Substitutions in a nanobody against a bacterial nuclear transport factor 2 family protein

The target was a bacterial nuclear transport factor 2 family protein: MSIYKIIIPALLMFGIQNVKAQTDLEAITSTLLDYLEGTANGEPERVKSAFHDDLNLYSVANDTLQVWYGQDYVGGIKQGKKSNRIGRIVSIDYENDAAIGKIEIMMPGPKRIYTDYLMLLKYQGRWKIIHKSFTYVNYPSD

The starting nanobody, numbered sequentially rather than by an antibody scheme, was: QVQLVETGGGLVQPGGSLRLSCTASGFDFDSHFMTWYRQAPGKQRELVAVIANVTGHTNYTDSVRGRFTISRDNTKNMVYLQMNSLKPEDTAVYYCNVYGEDSWGQGTQVTVSS

A model of the two together, with the target as the first chain:
């Protein structure tokens, strides 16, 4: 009696979770976390999986556009090297197969707070980051 | 600890050329974007050029685009700045750095004067 009750609820909960499709919000969040956690934990293949192959990164320095390739970004992530960066998802806005994620990353080493504006598309059944524009400010001084 | 040593500065007339060198140590050079900055008297330090780690893709400020060329040699942990068609407004102390870092060497003085 008790063994069947335990097994039946567990199998039902597992079956429901297995059949239930991942929502777009959950999938977008998972992609953003692959980026955030992959960079923090030195997981270059995890970060690469969150990026579209042709992703570019953009910033402005001295009123000049700076363009970076995703391949160079991933190549700067050393396998297994953890960072003391602290990232959070500030907001996600999406419609159909397009999304924007706003990310904040605190970097205690250089004492900088980065803000990333990430554009995502649902491509071949997966959400991928296709564009990053970013900026930083220094930590507030007292 | 990060160490950066810039060399190759000097006095040159307008239209001349200089090649700056930077020897880098104390970090994983191959995994980092490398930069050149410059600081003219009474001005803030400004970015001049950046070179990426894997592809070697470069970014330049508009004032030097087409005249300056950044390059790197990962086997020697060196960064270079070839400066052609030099102008008086290029007069500054030039610094190399690791992109996004705040560790600076002594720099090398470039003076462009007729």
């Amino acid at each position: 009696m008790s063994i069947y009750k335990i097994i039946i609820p567990a199998l039902l909960m597992f079956g429901i979770q297995n059949v239930k499709a991942q929502t777009d919000l959950e999938a977008i969040t998972s992609t953003l976390l692959d980026y955030l956690e992959g960079t923090a934990n030195g997981e270059p293949e995890r970060v690469k999986s969150a990026f579209h192959d042709d992703l570019n990164l953009y910033s402005v320095a001295n009123d000049t556009l700076q363009v970076w390739y995703g391949q160079d970004y991933v190549g700067g992530i050393k396998q297994g090297k953890k960072s003391n960066r602290i990232g959070r998802i500030v907001s996600i806005d999406y419609e159909n197969d397009a999304a924007i994620g706003k990310i904040e990353i605190m970097m205690p080493g250089p004492k900088r707070i980065y803000t990333d504006y990430l554009m995502l598309l649902k491509y071949q059944g997966r959400w991928k980051i296709i564009h990053k524009s970013f900026t930083y400010v220094n930590y507030p001084s007292d | 600890q990060v160490q950066l040593v810039e060399t190759g500065g000097g006095l040159v007339q307008p239209g001349g050329s200089l090649r700056l060198s930077c020897t880098a140590s104390g970090f994983d050079f191959d995994s980092h974007f490398m930069t050149w900055y410059r600081q003219a008297p009474g001005k803030q330090r400004e970015l001049v050029a950046v070179i990426a780690n894997v592809t070697g893709h470069t970014n330049y400020t508009d004032s030097v685009r087409g005249r300056f060329t950044i390059s790197r040699d990962n086997t020697k942990n060196m960064v270079y700045l070839q400066m052609n068609s030099l102008k008086p407004e290029d007069t500054a102390v030039y610094y190399c750095n690791v992109y996004g870092e705040d560790s600076w060497g002594q720099g090398t003085q470039v003076t462009v004067s007729s």

All structures and outcomes here are computed predictions, and none was confirmed by experiment.

In the first trial, the binder with N53P in CDR2 was predicted to bind about as avidly as the starting design, which remained the incumbent. Asparagine had hydrogen-bonded to the backbone of target D72. Proline only rested against that residue, so the hydrogen bond seemed replaceable.

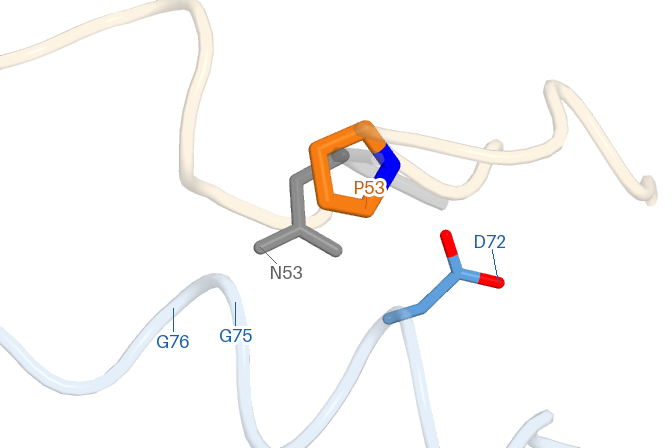
N53P near target D72, G75 and G76, with the old side chain gray, the new one orange and target residues blue. Dashes in these pictures mark polar contacts in a single prediction; the text counts only contacts that most of the models share.

In our computational screen, N59S in CDR2 was predicted to weaken binding. Binder N59 had lain against target Q66 and V67, hydrogen-bonding to the V67 backbone. The variant could not be placed reliably, and serine may have been too short to reach that strand.

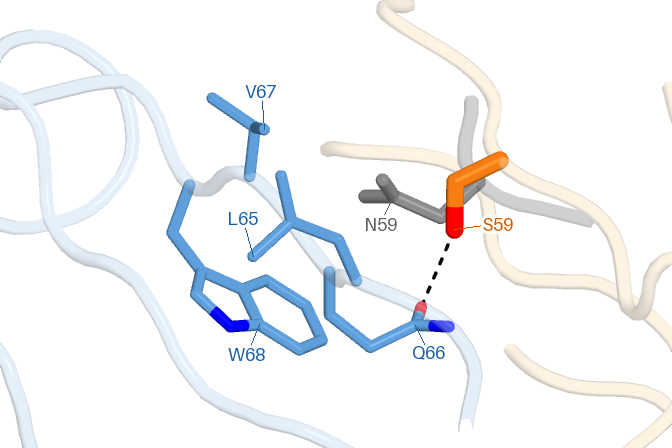
N59S beside target L65, Q66, V67 and W68.

Binding computed for T55F in CDR2 was far weaker, with no dependable binding geometry. Binder T55 had nestled against target Y69, Q71 and D72, hydrogen-bonding to D72 through both backbone and side chain. Phenylalanine lacks the hydroxyl and probably crowded the site.

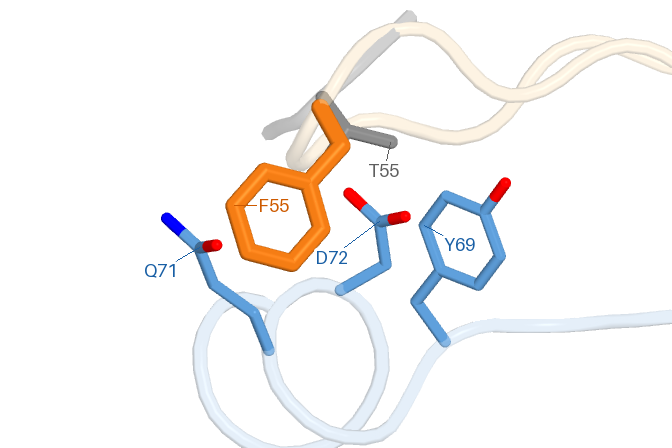
T55F laid onto the earlier design's pose, with target Y69, Q71 and D72.

The binder with A52H in CDR2 was expected to bind less avidly than the incumbent. The alanine methyl had touched target D72, whereas the histidine variant found no convincing placement. There was probably too little room for a ring.

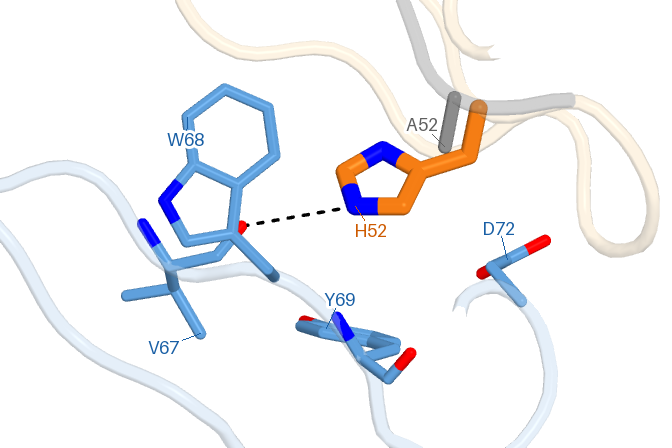
A52H near target V67, W68, Y69 and D72.

N59V was predicted to weaken binding greatly, leaving the arrangement of the complex uncertain. Valine cannot make asparagine's side-chain hydrogen bond to the backbone of target V67. Together with N59S, this suggested that the position needed both reach and polarity.

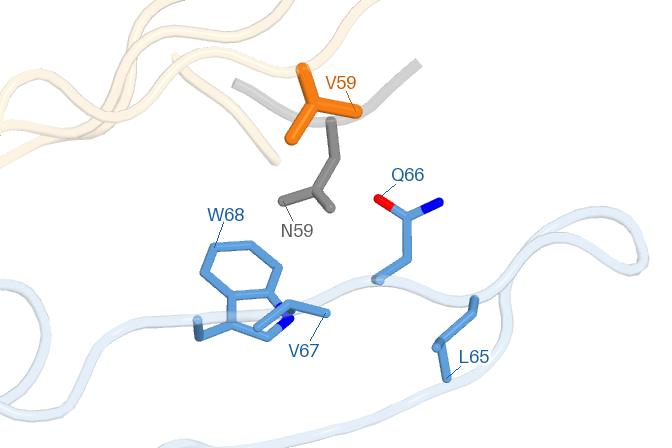
N59V beside target L65, Q66, V67 and W68.

For A52G, the computed binding was tighter, and this design became the incumbent. Glycine only grazed target D72, but binder F33 gained contact with target Y73, binder L47 met target Q66, and the binder's N53 backbone hydrogen-bonded to D72. Removing the methyl may have let the loop settle closer, consistent with the cost of histidine here.

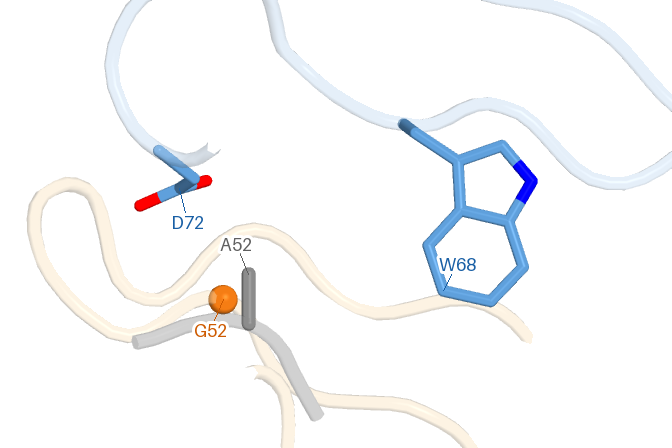
A52G next to target W68 and D72.

The binder with F33Y in CDR1 was expected to bind less avidly than the incumbent. Phenylalanine had pressed against target W68, D72 and Y73, and tyrosine kept W68 and D72 but lost Y73. The added hydroxyl may have shifted the ring within this largely aromatic patch.

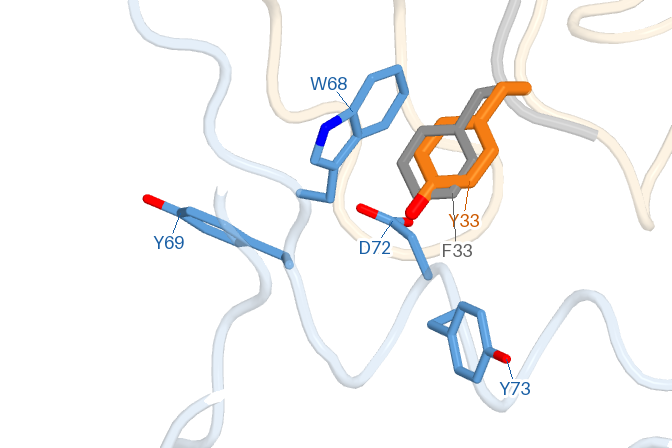
F33Y among target W68, Y69, D72 and Y73.

In the screen, H57Y in CDR2 was predicted to leave binding about unchanged, and it was not kept. Histidine had both leaned on target Y69 and hydrogen-bonded to it, while tyrosine kept only the packing. With some contacts gained and lost elsewhere, another aromatic ring appeared to be an adequate replacement.

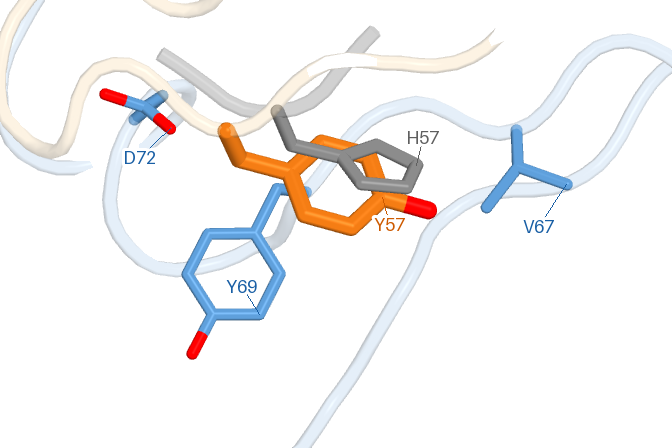
H57Y near target V67, Y69 and D72.

N53P was tried again, now alongside G52, and the computed binding was tighter, making it the incumbent. Proline gave up asparagine's hydrogen bonds to target D72 but stayed against it. Binder T35 gained contact with target W68 and binder Q44 with target N62, while nearby CDR2 residues shed some contacts. Proline may have steadied a loop loosened by glycine, which would explain why the same substitution had been neutral beside alanine.

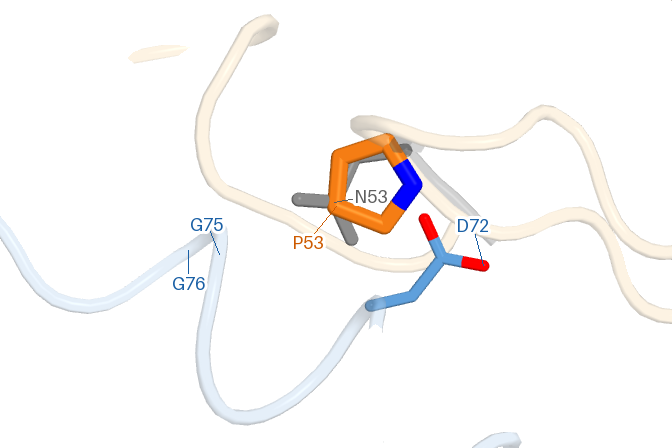
N53P near target D72, G75 and G76.

The binder with T35W in CDR1 was expected to bind far less avidly than the incumbent and had no reliable placement. Threonine had fitted against target W68, where a second bulky indole probably could not be accommodated.

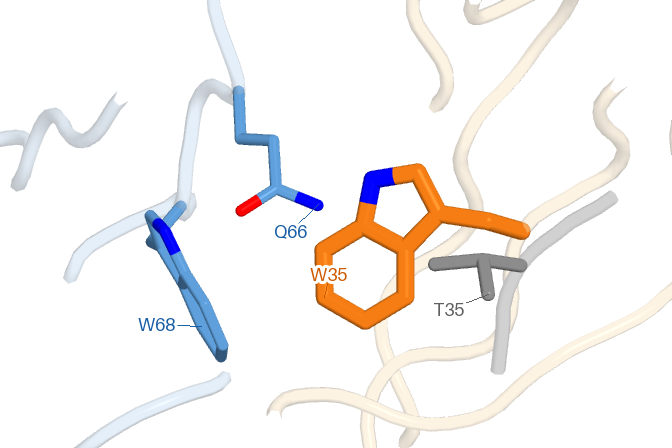
T35W beside target Q66 and W68.

Together, V54Q and H57I in CDR2 were predicted to weaken binding sharply, and the complex was poorly defined. Binder V54 had covered target G75 and hydrogen-bonded through its backbone to target D72, while binder H57 had rested on target Y69. Either a longer polar chain against the helix or the missing ring could have been responsible.

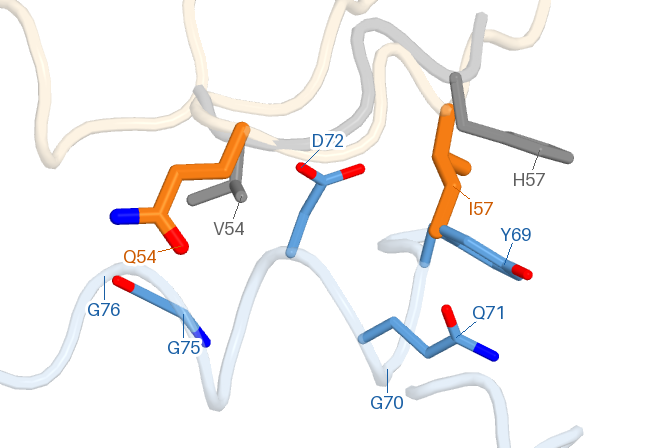
V54Q and H57I laid onto the earlier design's pose, with target Y69, Q71, D72 and G75 among the residues drawn.

The calculation for T58A in CDR2 gave weaker binding, although neither threonine nor alanine made steady contact with the target. Contacts shifted elsewhere: binder T35 left target W68 and binder Q44 and R45 left target N62, while other residues made new ones. The contacts gave no clear explanation, though threonine may have supported the loop's shape.

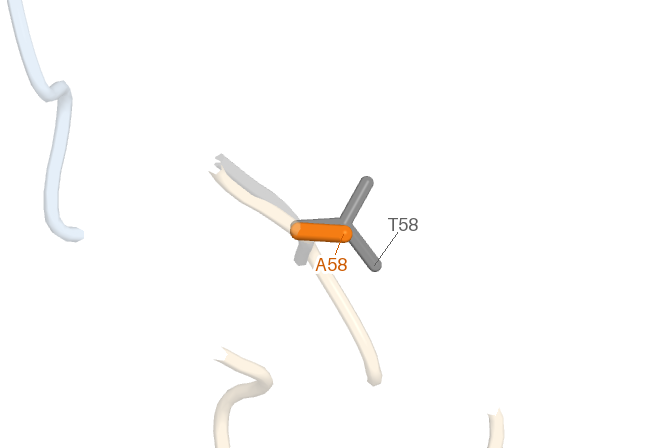
T58A with the old binder laid onto the new pose and no target residue close enough to draw.

The binder with H32K in CDR1 and G100L in CDR3 was expected to bind more avidly and became the incumbent. Binder position 32 had no lasting target contact before or after. G100 had only brushed target R112, whereas L100 hydrogen-bonded to it through the backbone and laid its side chain against target Y114 and F134. Covering those aromatic rings was a plausible source of the gain, but neither substitution was tested alone.

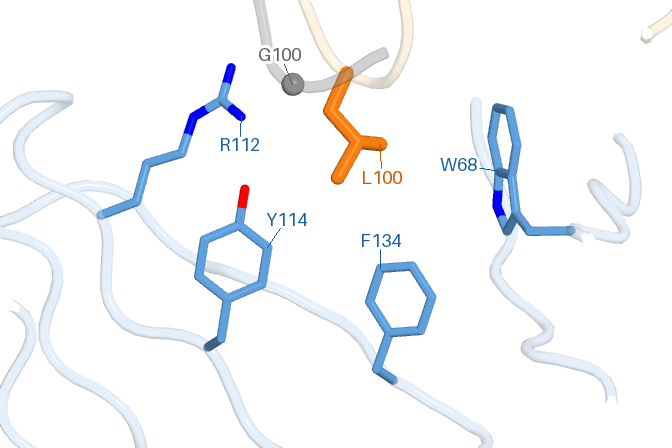
G100L with target W68, R112, Y114 and F134.

In the screen, D28G with S31T, both in CDR1, was predicted to weaken binding. Glycine removed the salt bridge between binder D28 and target K78. Serine had touched target G76 and K78, and threonine retained only G76. Losing the hold on K78 likely mattered, though the cost could not be divided between the substitutions.

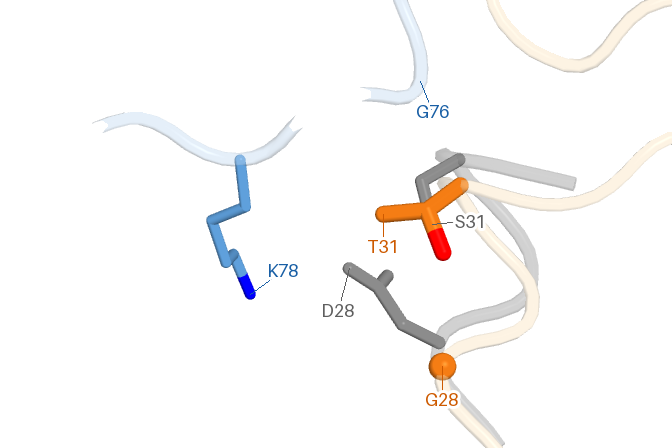
D28G and S31T near target G76 and K78.

Binding computed for H57Q was far weaker. Glutamine still touched target Y69, as histidine had, but binder F33 and T55 both lost contact with it. Since tyrosine had been tolerated here, a flat ring may have helped organize the packing around Y69 in a way that a flexible amide could not.

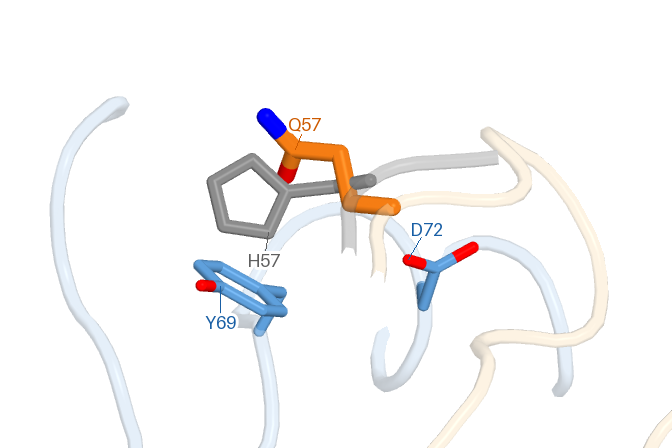
H57Q beside target Y69 and D72.

The binder with T35I was expected to bind about as avidly as the incumbent and was not kept. Isoleucine preserved threonine's contact with target W68, although binder Y37 lost its hydrogen bond to target Q66. Set against T35W, this suggested that size mattered more here than the hydroxyl.

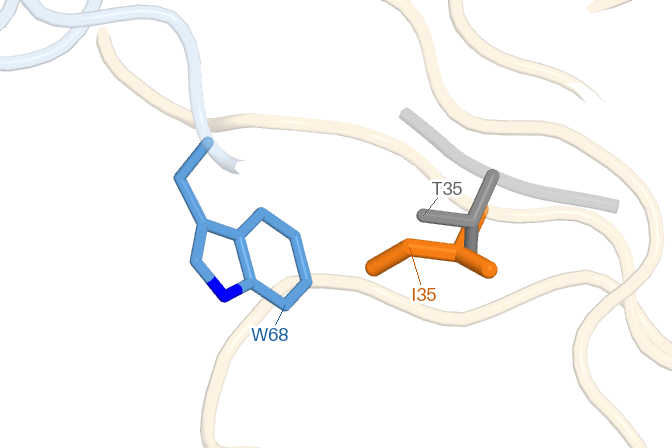
T35I against target W68.

F33I with H57V was predicted to weaken binding greatly, and no trustworthy placement emerged. Binder F33 had spanned target W68, Y69, D72 and Y73, and binder H57 had lain on Y69. Branched aliphatic chains probably covered this surface poorly compared with rings, although the separate effects were unknown.

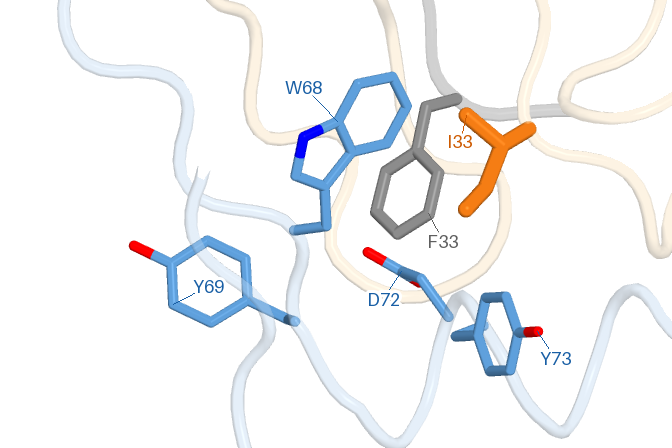
F33I among target W68, Y69, D72 and Y73.

The best design overall carried H32K, A52G, N53P and G100L. It was predicted to bind far more tightly than the starting nanobody, with a confidently modelled interface.

Its sequence was: QVQLVETGGGLVQPGGSLRLSCTASGFDFDSKFMTWYRQAPGKQRELVAVIGPVTGHTNYTDSVRGRFTISRDNTKNMVYLQMNSLKPEDTAVYYCNVYLEDSWGQGTQVTVSS

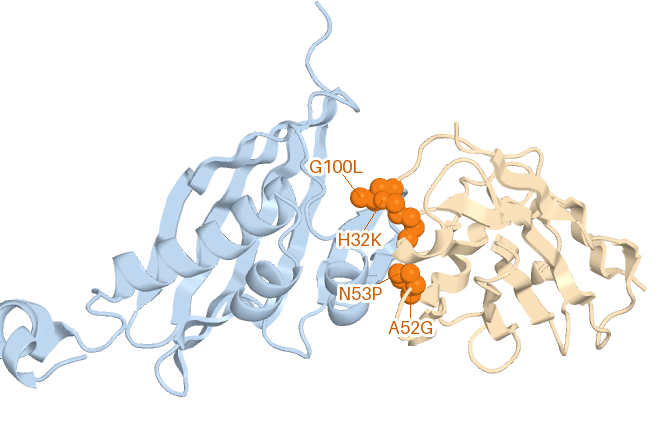
The whole final complex, with the target pale blue, the binder pale orange and side chains that differ from the start as orange spheres.

The predictions favored a binder that fitted closely around target W68, Y69, D72 and Y73. In the binder, that meant phenylalanine at 33, an aromatic ring such as histidine or tyrosine at 57, and a compact threonine or isoleucine at 35, with V50 and Y99 also resting on W68. Against target D72, they favored glycine at binder 52 paired with proline at 53, followed by V54 and a small, hydrogen-bonding T55.

Toward the edges, the predictions favored keeping binder D28 and S31 beside target K78, and leucine at binder 100 against target Y114 and F134, a choice tested only with K32. Framework residues Y37, Q44, R45 and L47 met target N62 and Q66. Binder T58 and N59 were best left alone, although neither made steady contact in the final complex. The changes to avoid were bulky rings at binder 35, 52 or 55, tyrosine at 33, loss of the ring at 57, and serine or valine at 59.